Scientist: The target is acyl carrier protein from Bacillus, with this sequence: MEDSLSKAVLDIISSFDGVNIGSEQVDFNKQLINYGVDSITFIKIIVKIENEFKIEIDDSVLNQNSLSTIQNIVKYLKNNVHEGRI

The starting minibinder is: SRRRRRRRRRNLSREEENEIIFEILEEFLDRLEEEGFLEDEGIIDRAYEEIVRRVEREYGAERAKRRVEKYYRLIRSMYRERRRRRRRRRRR

In silico complex, binder last:
């Protein structure tokens, strides 16, 4: 359930003020808005992810419907970051 | 001396250029948050125009301009969607 990529994403998201992920079992399928991620915080999260993982997220994916959960973000990164490591 | 433009030719590495773009994006987002962009669409447009002018003047980098524009479009779409949701709730 939790690997190094998932942990990195959680660390990024929880670093922002007003985000309430909590210390108990994290639900990777819960909507980010329900963790306290508002519109500007979501964009800040994405920008930090792009910088940390050295990627650019495409316009067509860059929205709260496509990257609306921790799981969606992790899945996207698994498909795009491992491709760029080679 | 007036003939010499105050141009600083810098051979930036790709990594240095990416860091500059990241800093510009963070500044843009911080300004929007501080000014309360969800209250006034004009805040979004003014911040965008100022950042773009700076990117063009200081770096001349189309890549930086394109990345800032990407997030500008996203922010505007979020603003417009918020207004659509408020209209739907009133009609119901």
């Amino acid at each position: 359930m939790e690997d190094s990529l998932s942990k990195a994403v959680l660390d990024i998201i929880s670093s922002f003020d007003g985000v309430n992920i909590g210390s108990e079992q994290v639900d990777f399928n819960k909507q980010l808005i329900n963790y306290g991620v508002d519109s500007i915080t979501f964009i800040k999260i994405i920008v930090k992810i792009e910088n940390e993982f050295k990627i650019e997220i495409d316009d067509s994916v860059l929205n709260q419907n496509s990257l609306s959960t921790i799981q969606n973000i992790v899945k996207y990164l698994k498909n795009n970051v491992h491709e760029g490591r080679i | 001396s007036r003939r010499r433009r105050r141009r600083r030719r810098r051979n930036l590495s790709r990594e240095e250029e990416n860091e500059i773009i990241f800093e510009i994006l963070e500044e843009f987002l911080d300004r929007l948050e501080e000014e309360g962009f969800l209250e006034d669409e004009g805040i979004i447009d003014r911040a965008y125009e100022e950042i773009v002018r700076r990117v063009e003047r200081e770096y001349g980098a189309e890549r930086a301009k394109r990345r800032v524009e990407k997030y500008y479009r996203l922010i505007r779409s979020m603003y417009r969607e918020r207004r659509r949701r408020r209209r739907r709730r009133r009609r119901r």

Colleague: Every structure and binding outcome here is predicted by computation, and none is measured.

Scientist: The first step is F22→Q, R67→H, I75→L and M78→S. How well does the binder bind afterward?

Colleague: Probably less well than the starting baseline. In the binder's first helix, F22 lies against the target's V47, K48 and N51. In its third, R67 forms a salt bridge with target E50, while I75 and M78 cover target I43. The variant has no reliable placement. Losing greasy surface at 22 and 78 could be responsible, but the edits can't be separated.

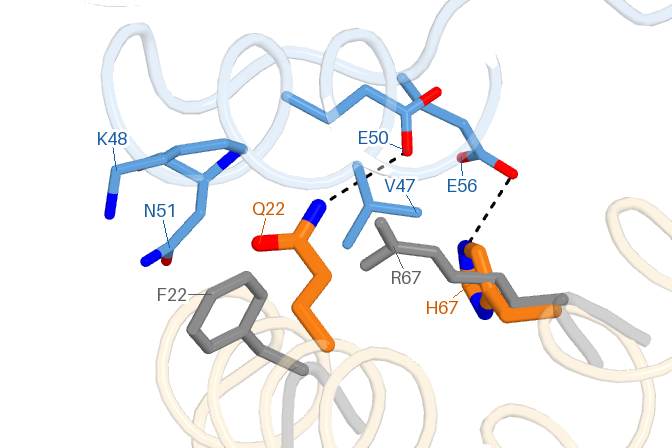
F22→Q and R67→H near target V47, K48, E50, N51 and E56, with old side chains gray, new ones orange and target residues blue. Dashes in these pictures mark polar contacts in a single prediction; the description keeps to bonds found in a majority of the models.

Scientist: Would M78→I with R82→E help or hurt the interaction?

Colleague: The prediction is that they help, so this becomes the baseline. I78 meets target S39 and I43, just as methionine does, and position 82, farther along the third helix, has no lasting contact either way. A stiffer hydrophobic side chain may suit that patch, or the charge reversal may matter; the contacts don't say.

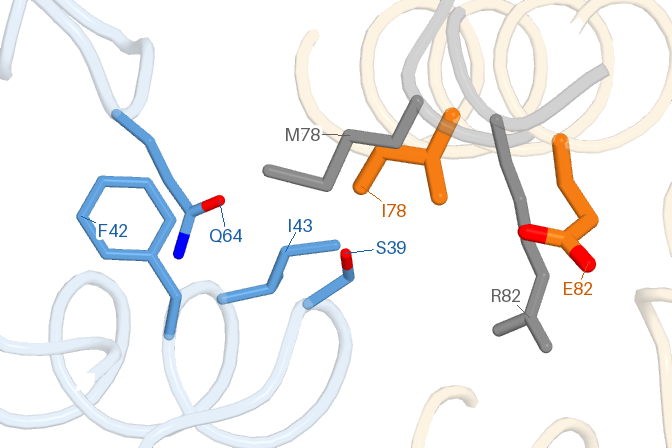
M78→I and R82→E with target S39, F42, I43 and Q64.

Scientist: Do F22→I and R67→L make it stickier?

Colleague: No, it is predicted to be much less sticky, with no dependable binding arrangement. The edits remove the ring over target V47 and N51 and the charge paired with target E50. Isoleucine may cover too little, or leucine may sit badly beside an acid.

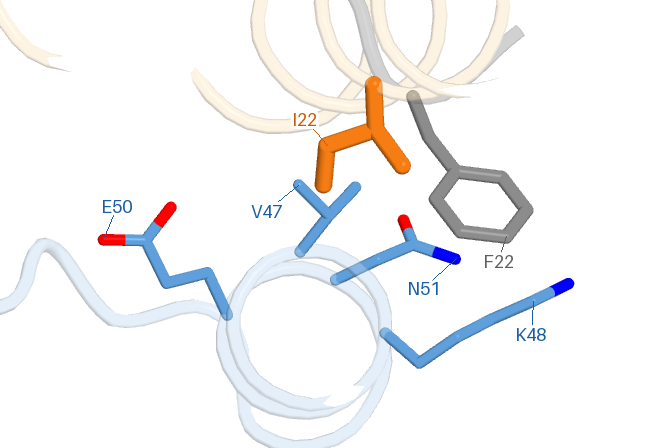
F22→I with target V47, K48, E50 and N51.

Scientist: Would ordering E26→M give me a better binder?

Colleague: Yes, a better one by prediction, and it is the new baseline. E26, in the first helix, has no regular partner, whereas methionine reaches target F16 and K44. Its flexible, nonpolar chain plausibly suits the ring and the lysine's hydrocarbon stem. The gain comes even though binder R63 loses a salt bridge with target E56 and binder E33 nears the like-charged target D38.

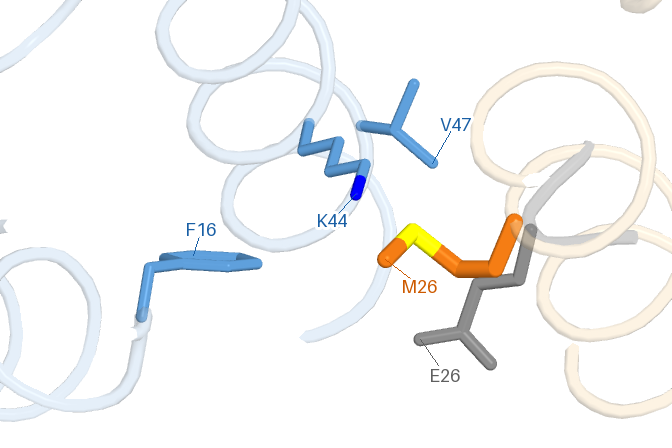
E26→M with target F16, K44 and V47.

Scientist: With L32→F and F37→M, does it bind more tightly or more loosely?

Colleague: More loosely, in the model, so the baseline stays. F37, in a binder loop, rests on target I40, and methionine gives that up. Position 32, in the first helix, only grazes I40 with either side chain, and binder L29 slips off it too. Uncovering I40 may outweigh the new polar links, from binder R63 to target E56 and binder E82 to target S39.

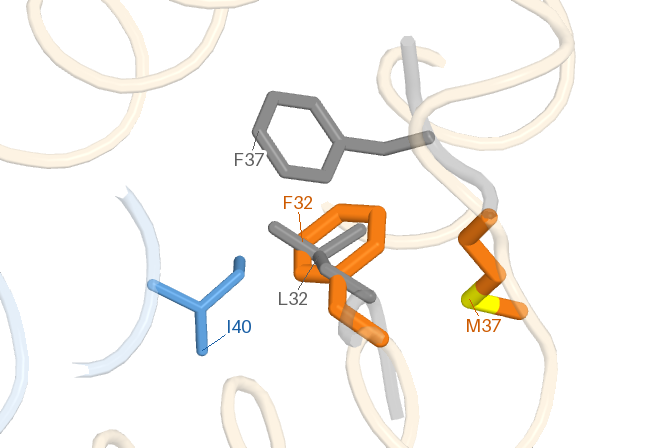
F37→M and L32→F with target I40.

Scientist: How well does it bind after R67→Q?

Colleague: Probably better than before, and the edit is carried forward. Glutamine replaces the salt bridge to target E50 with a hydrogen bond and still leans on target E56. Binder R63 regains its bridge to E56, though L29 leaves target I40. Perhaps a neutral donor eases crowding among the binder's positive charges here. It also suggests that losing arginine's charge doesn't by itself explain the earlier setbacks.

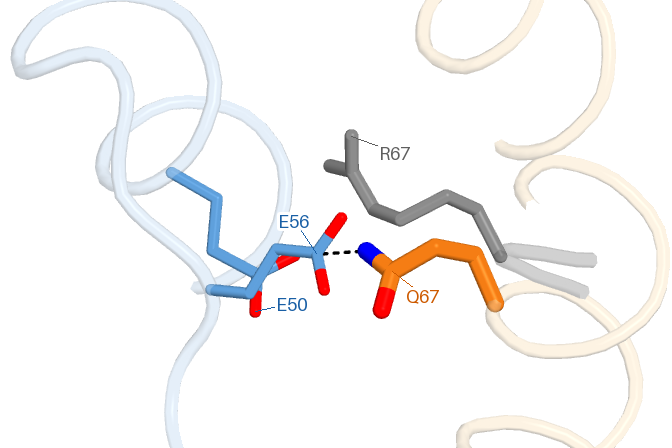
R67→Q with target E50 and E56.

Scientist: Would L25→Q, L32→M, F37→L and R73→E help or hurt?

Colleague: They are predicted to hurt badly. Position 25, in the first helix, still touches target V47, but now sets a polar amide against a greasy side chain. Positions 32 and 37 both let go of target I40, and reversing the charge at 73, in the third helix, ends a salt bridge with target D59. Any of these could contribute.

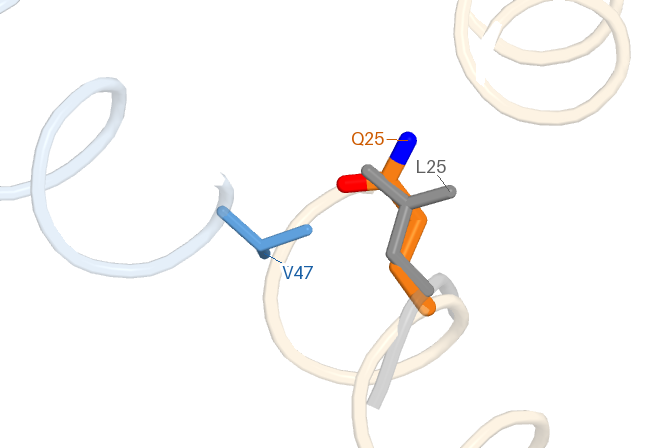
L25→Q with target V47.

Scientist: Does E81→R make it stickier?

Colleague: No, it should be about equally sticky, so the baseline is unchanged. E81, late in the third helix, has no consistent partner, and arginine merely brushes target N65. The position seems too peripheral for its charge to matter much.

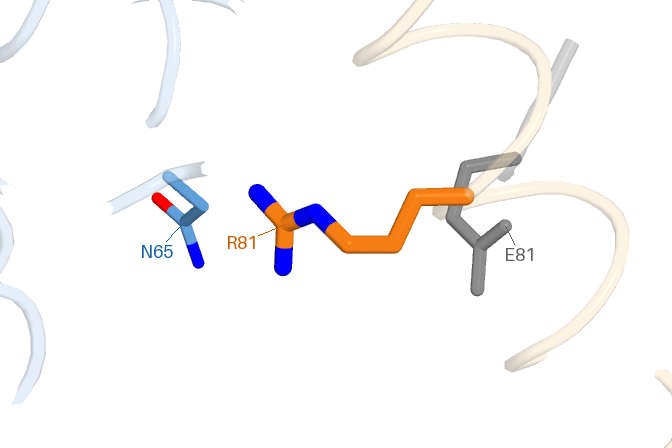
E81→R with target N65.

Scientist: Would ordering L29→A, L32→D, Q67→S and K70→A get me a better binder?

Colleague: No, a far worse one is expected, and its position on the target is uncertain. In the baseline, L29 nestles against target I43 and K44. K70 pairs with target E50, hydrogen-bonds to the backbone of I57 and lies along D59 and L62. Alanines can't do those jobs, serine may fall short of E50, and aspartate puts charge near target I40. The blame can't be divided.

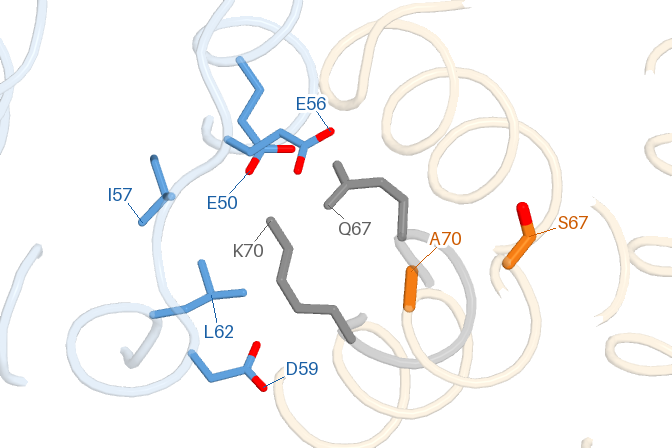
K70→A and Q67→S, overlaid on the earlier design's pose, with target E50, E56, I57, D59 and L62.

Scientist: Is binding tighter or looser with N18→D?

Colleague: Neither; the predicted binding is about the same, and the edit isn't kept. Both side chains, in the first helix, only skim target N51 and K54. An acid might suit that lysine, but it forms no firm pair, and binder E15 loses its own salt bridge to K54.

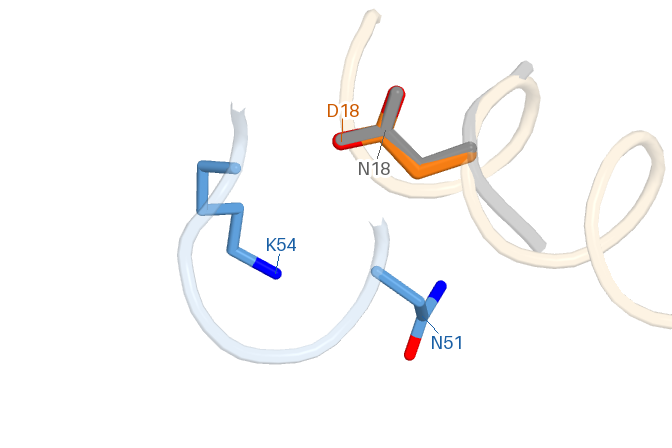
N18→D with target N51 and K54.

Scientist: After F22→Y and G42→A, how well does it bind?

Colleague: Probably about as well as before, leaving the baseline in place. Tyrosine keeps an aromatic ring across target V47, K48 and N51. Binder position 42, in the second helix, stays clear of the target as either residue.

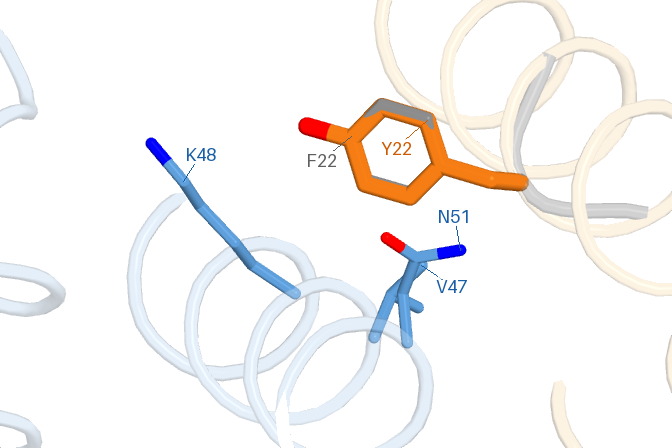
F22→Y with target V47, K48 and N51.

Scientist: Would R63→E help or hurt?

Colleague: Hurt, according to the prediction. This third-helix arginine pairs with target E56, and glutamate puts two negative charges together. Binder Q67 also loses its hold on target E50 and E56, and binder E15 its bridge to target K54. Repulsion likely unsettles this edge, despite binder M26 and L29 picking up target F16 and I40.

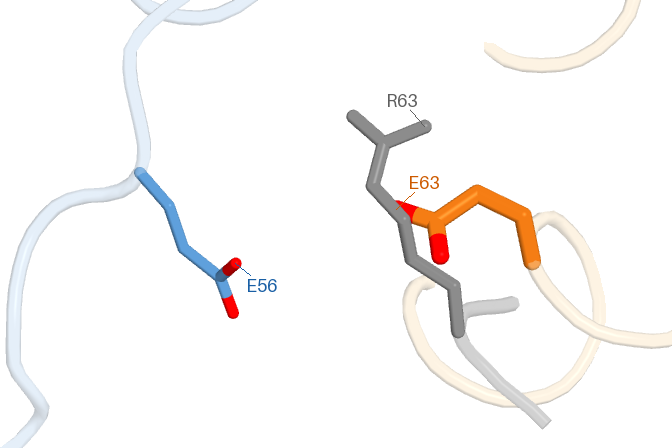
R63→E with target E56.

Scientist: Does F22→Y alone make it stickier?

Colleague: No, it is modelled as about equally sticky, and isn't adopted. The ring meets the same target residues, V47, K48 and N51, and the added hydroxyl brings no evident benefit.

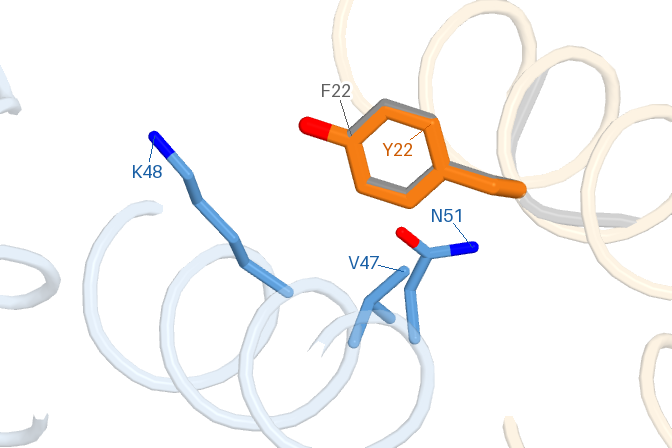
F22→Y by itself with target V47, K48 and N51.

Scientist: Would I get a better binder by ordering D30→Q, F37→L, R63→G and Y71→W?

Colleague: No, the prediction is for a much worse one. Y71, in the third helix, fits among target I43, I46, V47 and L62 and hydrogen-bonds to E50. Tryptophan touches only V47 and E50, without that bond, so it may be too bulky. Meanwhile, D30's salt bridge to target K44 becomes a hydrogen bond, position 37 leaves target I40, and binder R63 and Q67 no longer hold the acidic edge, though binder R66 steps in at target E56. Tryptophan is just one suspect.

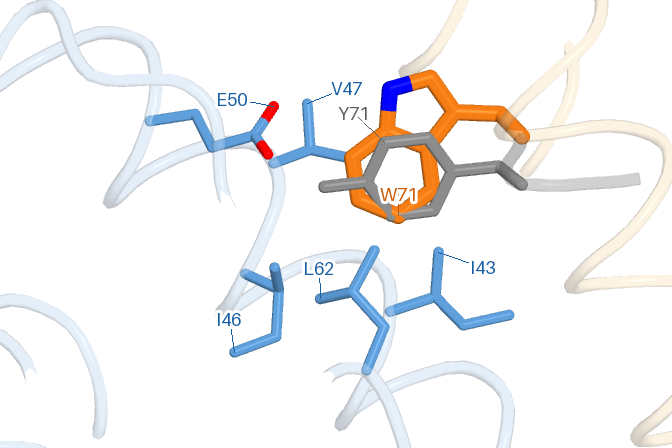
Y71→W with target I43, I46, V47, E50 and L62.

Scientist: Does L32→A bind more tightly or more loosely?

Colleague: More loosely, as computed. Alanine loses only a glancing contact with target I40, and binder I78 even gains one with target Q64, so the contacts explain little. Leucine may help support the binder's own structure.

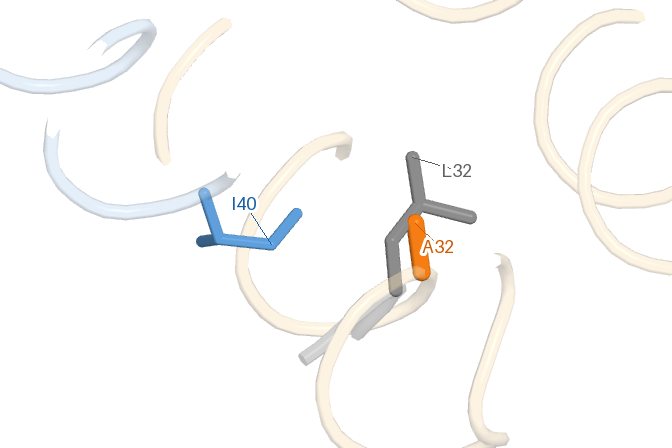
L32→A with target I40.

Scientist: How well does it bind after E15→R and L29→Q?

Colleague: Probably far less well, with no convincing placement on the target. E15, early in the first helix, pairs with target K54, which would repel arginine. L29 sits against target I43 and K44, where a polar amide seems a poor substitute. I suspect L29 more, since E15's bridge disappears with N18→D at no clear cost, but neither edit is isolated.

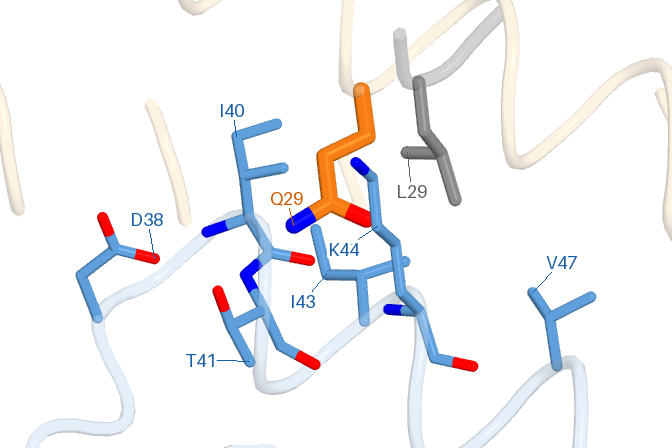
L29→Q, overlaid on the earlier design's pose, with target D38, I40, T41, I43, K44 and V47.

Scientist: Would R73→M help or hurt?

Colleague: Neither, really, in the prediction, and the baseline stands. The salt bridge to target D59 goes, and methionine finds no replacement partner. That pair appears dispensable, perhaps because water competes well for surface charges.

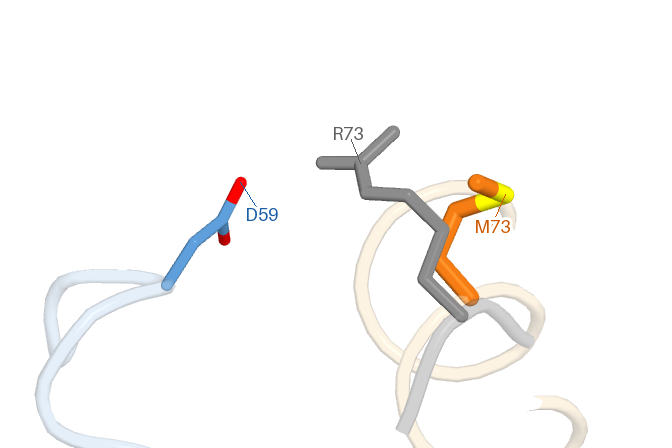
R73→M with target D59.

Scientist: Do N18→D, F22→Y, L74→I and E81→R together make it stickier?

Colleague: Yes, it is predicted to be stickier, and all are kept. D18 now forms a salt bridge with target K54, as binder E15 loses its own, and makes a backbone hydrogen bond with target N51. Y22 keeps the ring's contacts, and R81 grazes target N63. In the third helix, I74 retains target I43 and L62 and adds D59, while binder K70 leaves L62. The other edits each make little difference alone, which points to L74→I or a combined effect, but L74→I is never tested separately.

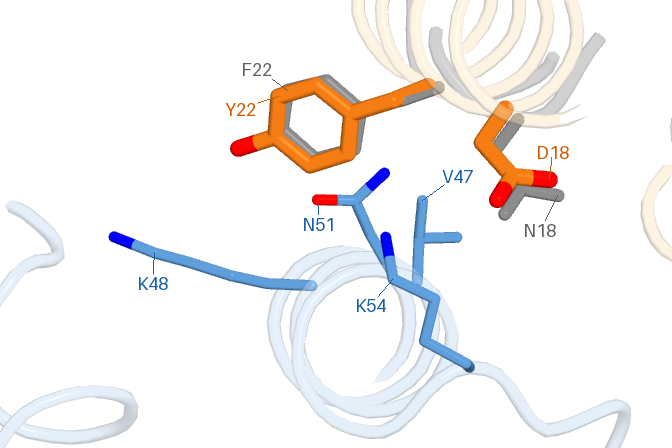
F22→Y and N18→D with target V47, K48, N51 and K54.

Scientist: Which design is best overall?

Colleague: That last one, which is predicted to bind far better than the start, with a confidently modelled interface. It carries N18→D, F22→Y, E26→M, R67→Q, L74→I, M78→I, E81→R and R82→E: SRRRRRRRRRNLSREEEDEIIYEILMEFLDRLEEEGFLEDEGIIDRAYEEIVRRVEREYGAERAKRQVEKYYRIIRSIYRRERRRRRRRRRR

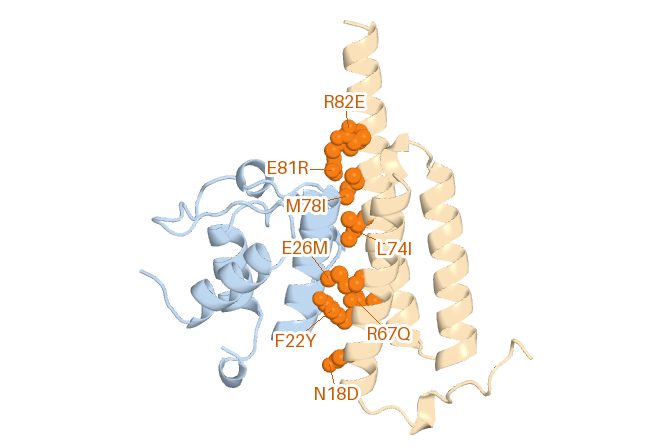
The final complex, with the target pale blue, the binder pale orange and side chains that differ from the start as orange spheres.

Scientist: So what does this target want from a binder?

Colleague: The predictions favor hydrophobic cover over the target's I40, I43 and V47, supplied by the binder's first and third helices and F37. That means an aromatic ring at binder position 22, leucines at 25 and 29, isoleucines at 74 and 78, and methionine at 26 reaching target F16. Tyrosine at 71 combines packing with a hydrogen bond to target E50.

Around that core, they favor matching polar groups: binder acids at 18 for target K54 and at 30 and 33 for K44, with R63, Q67 and K70 facing the target's E50 and E56. Positions 73 and 81 look more forgiving.

They disfavor an acid at binder position 63 and trimming L32 to alanine. On evidence from combined edits only, they also argue against polar or small residues in the hydrophobic core, tryptophan at 71, and giving up F37 or K70.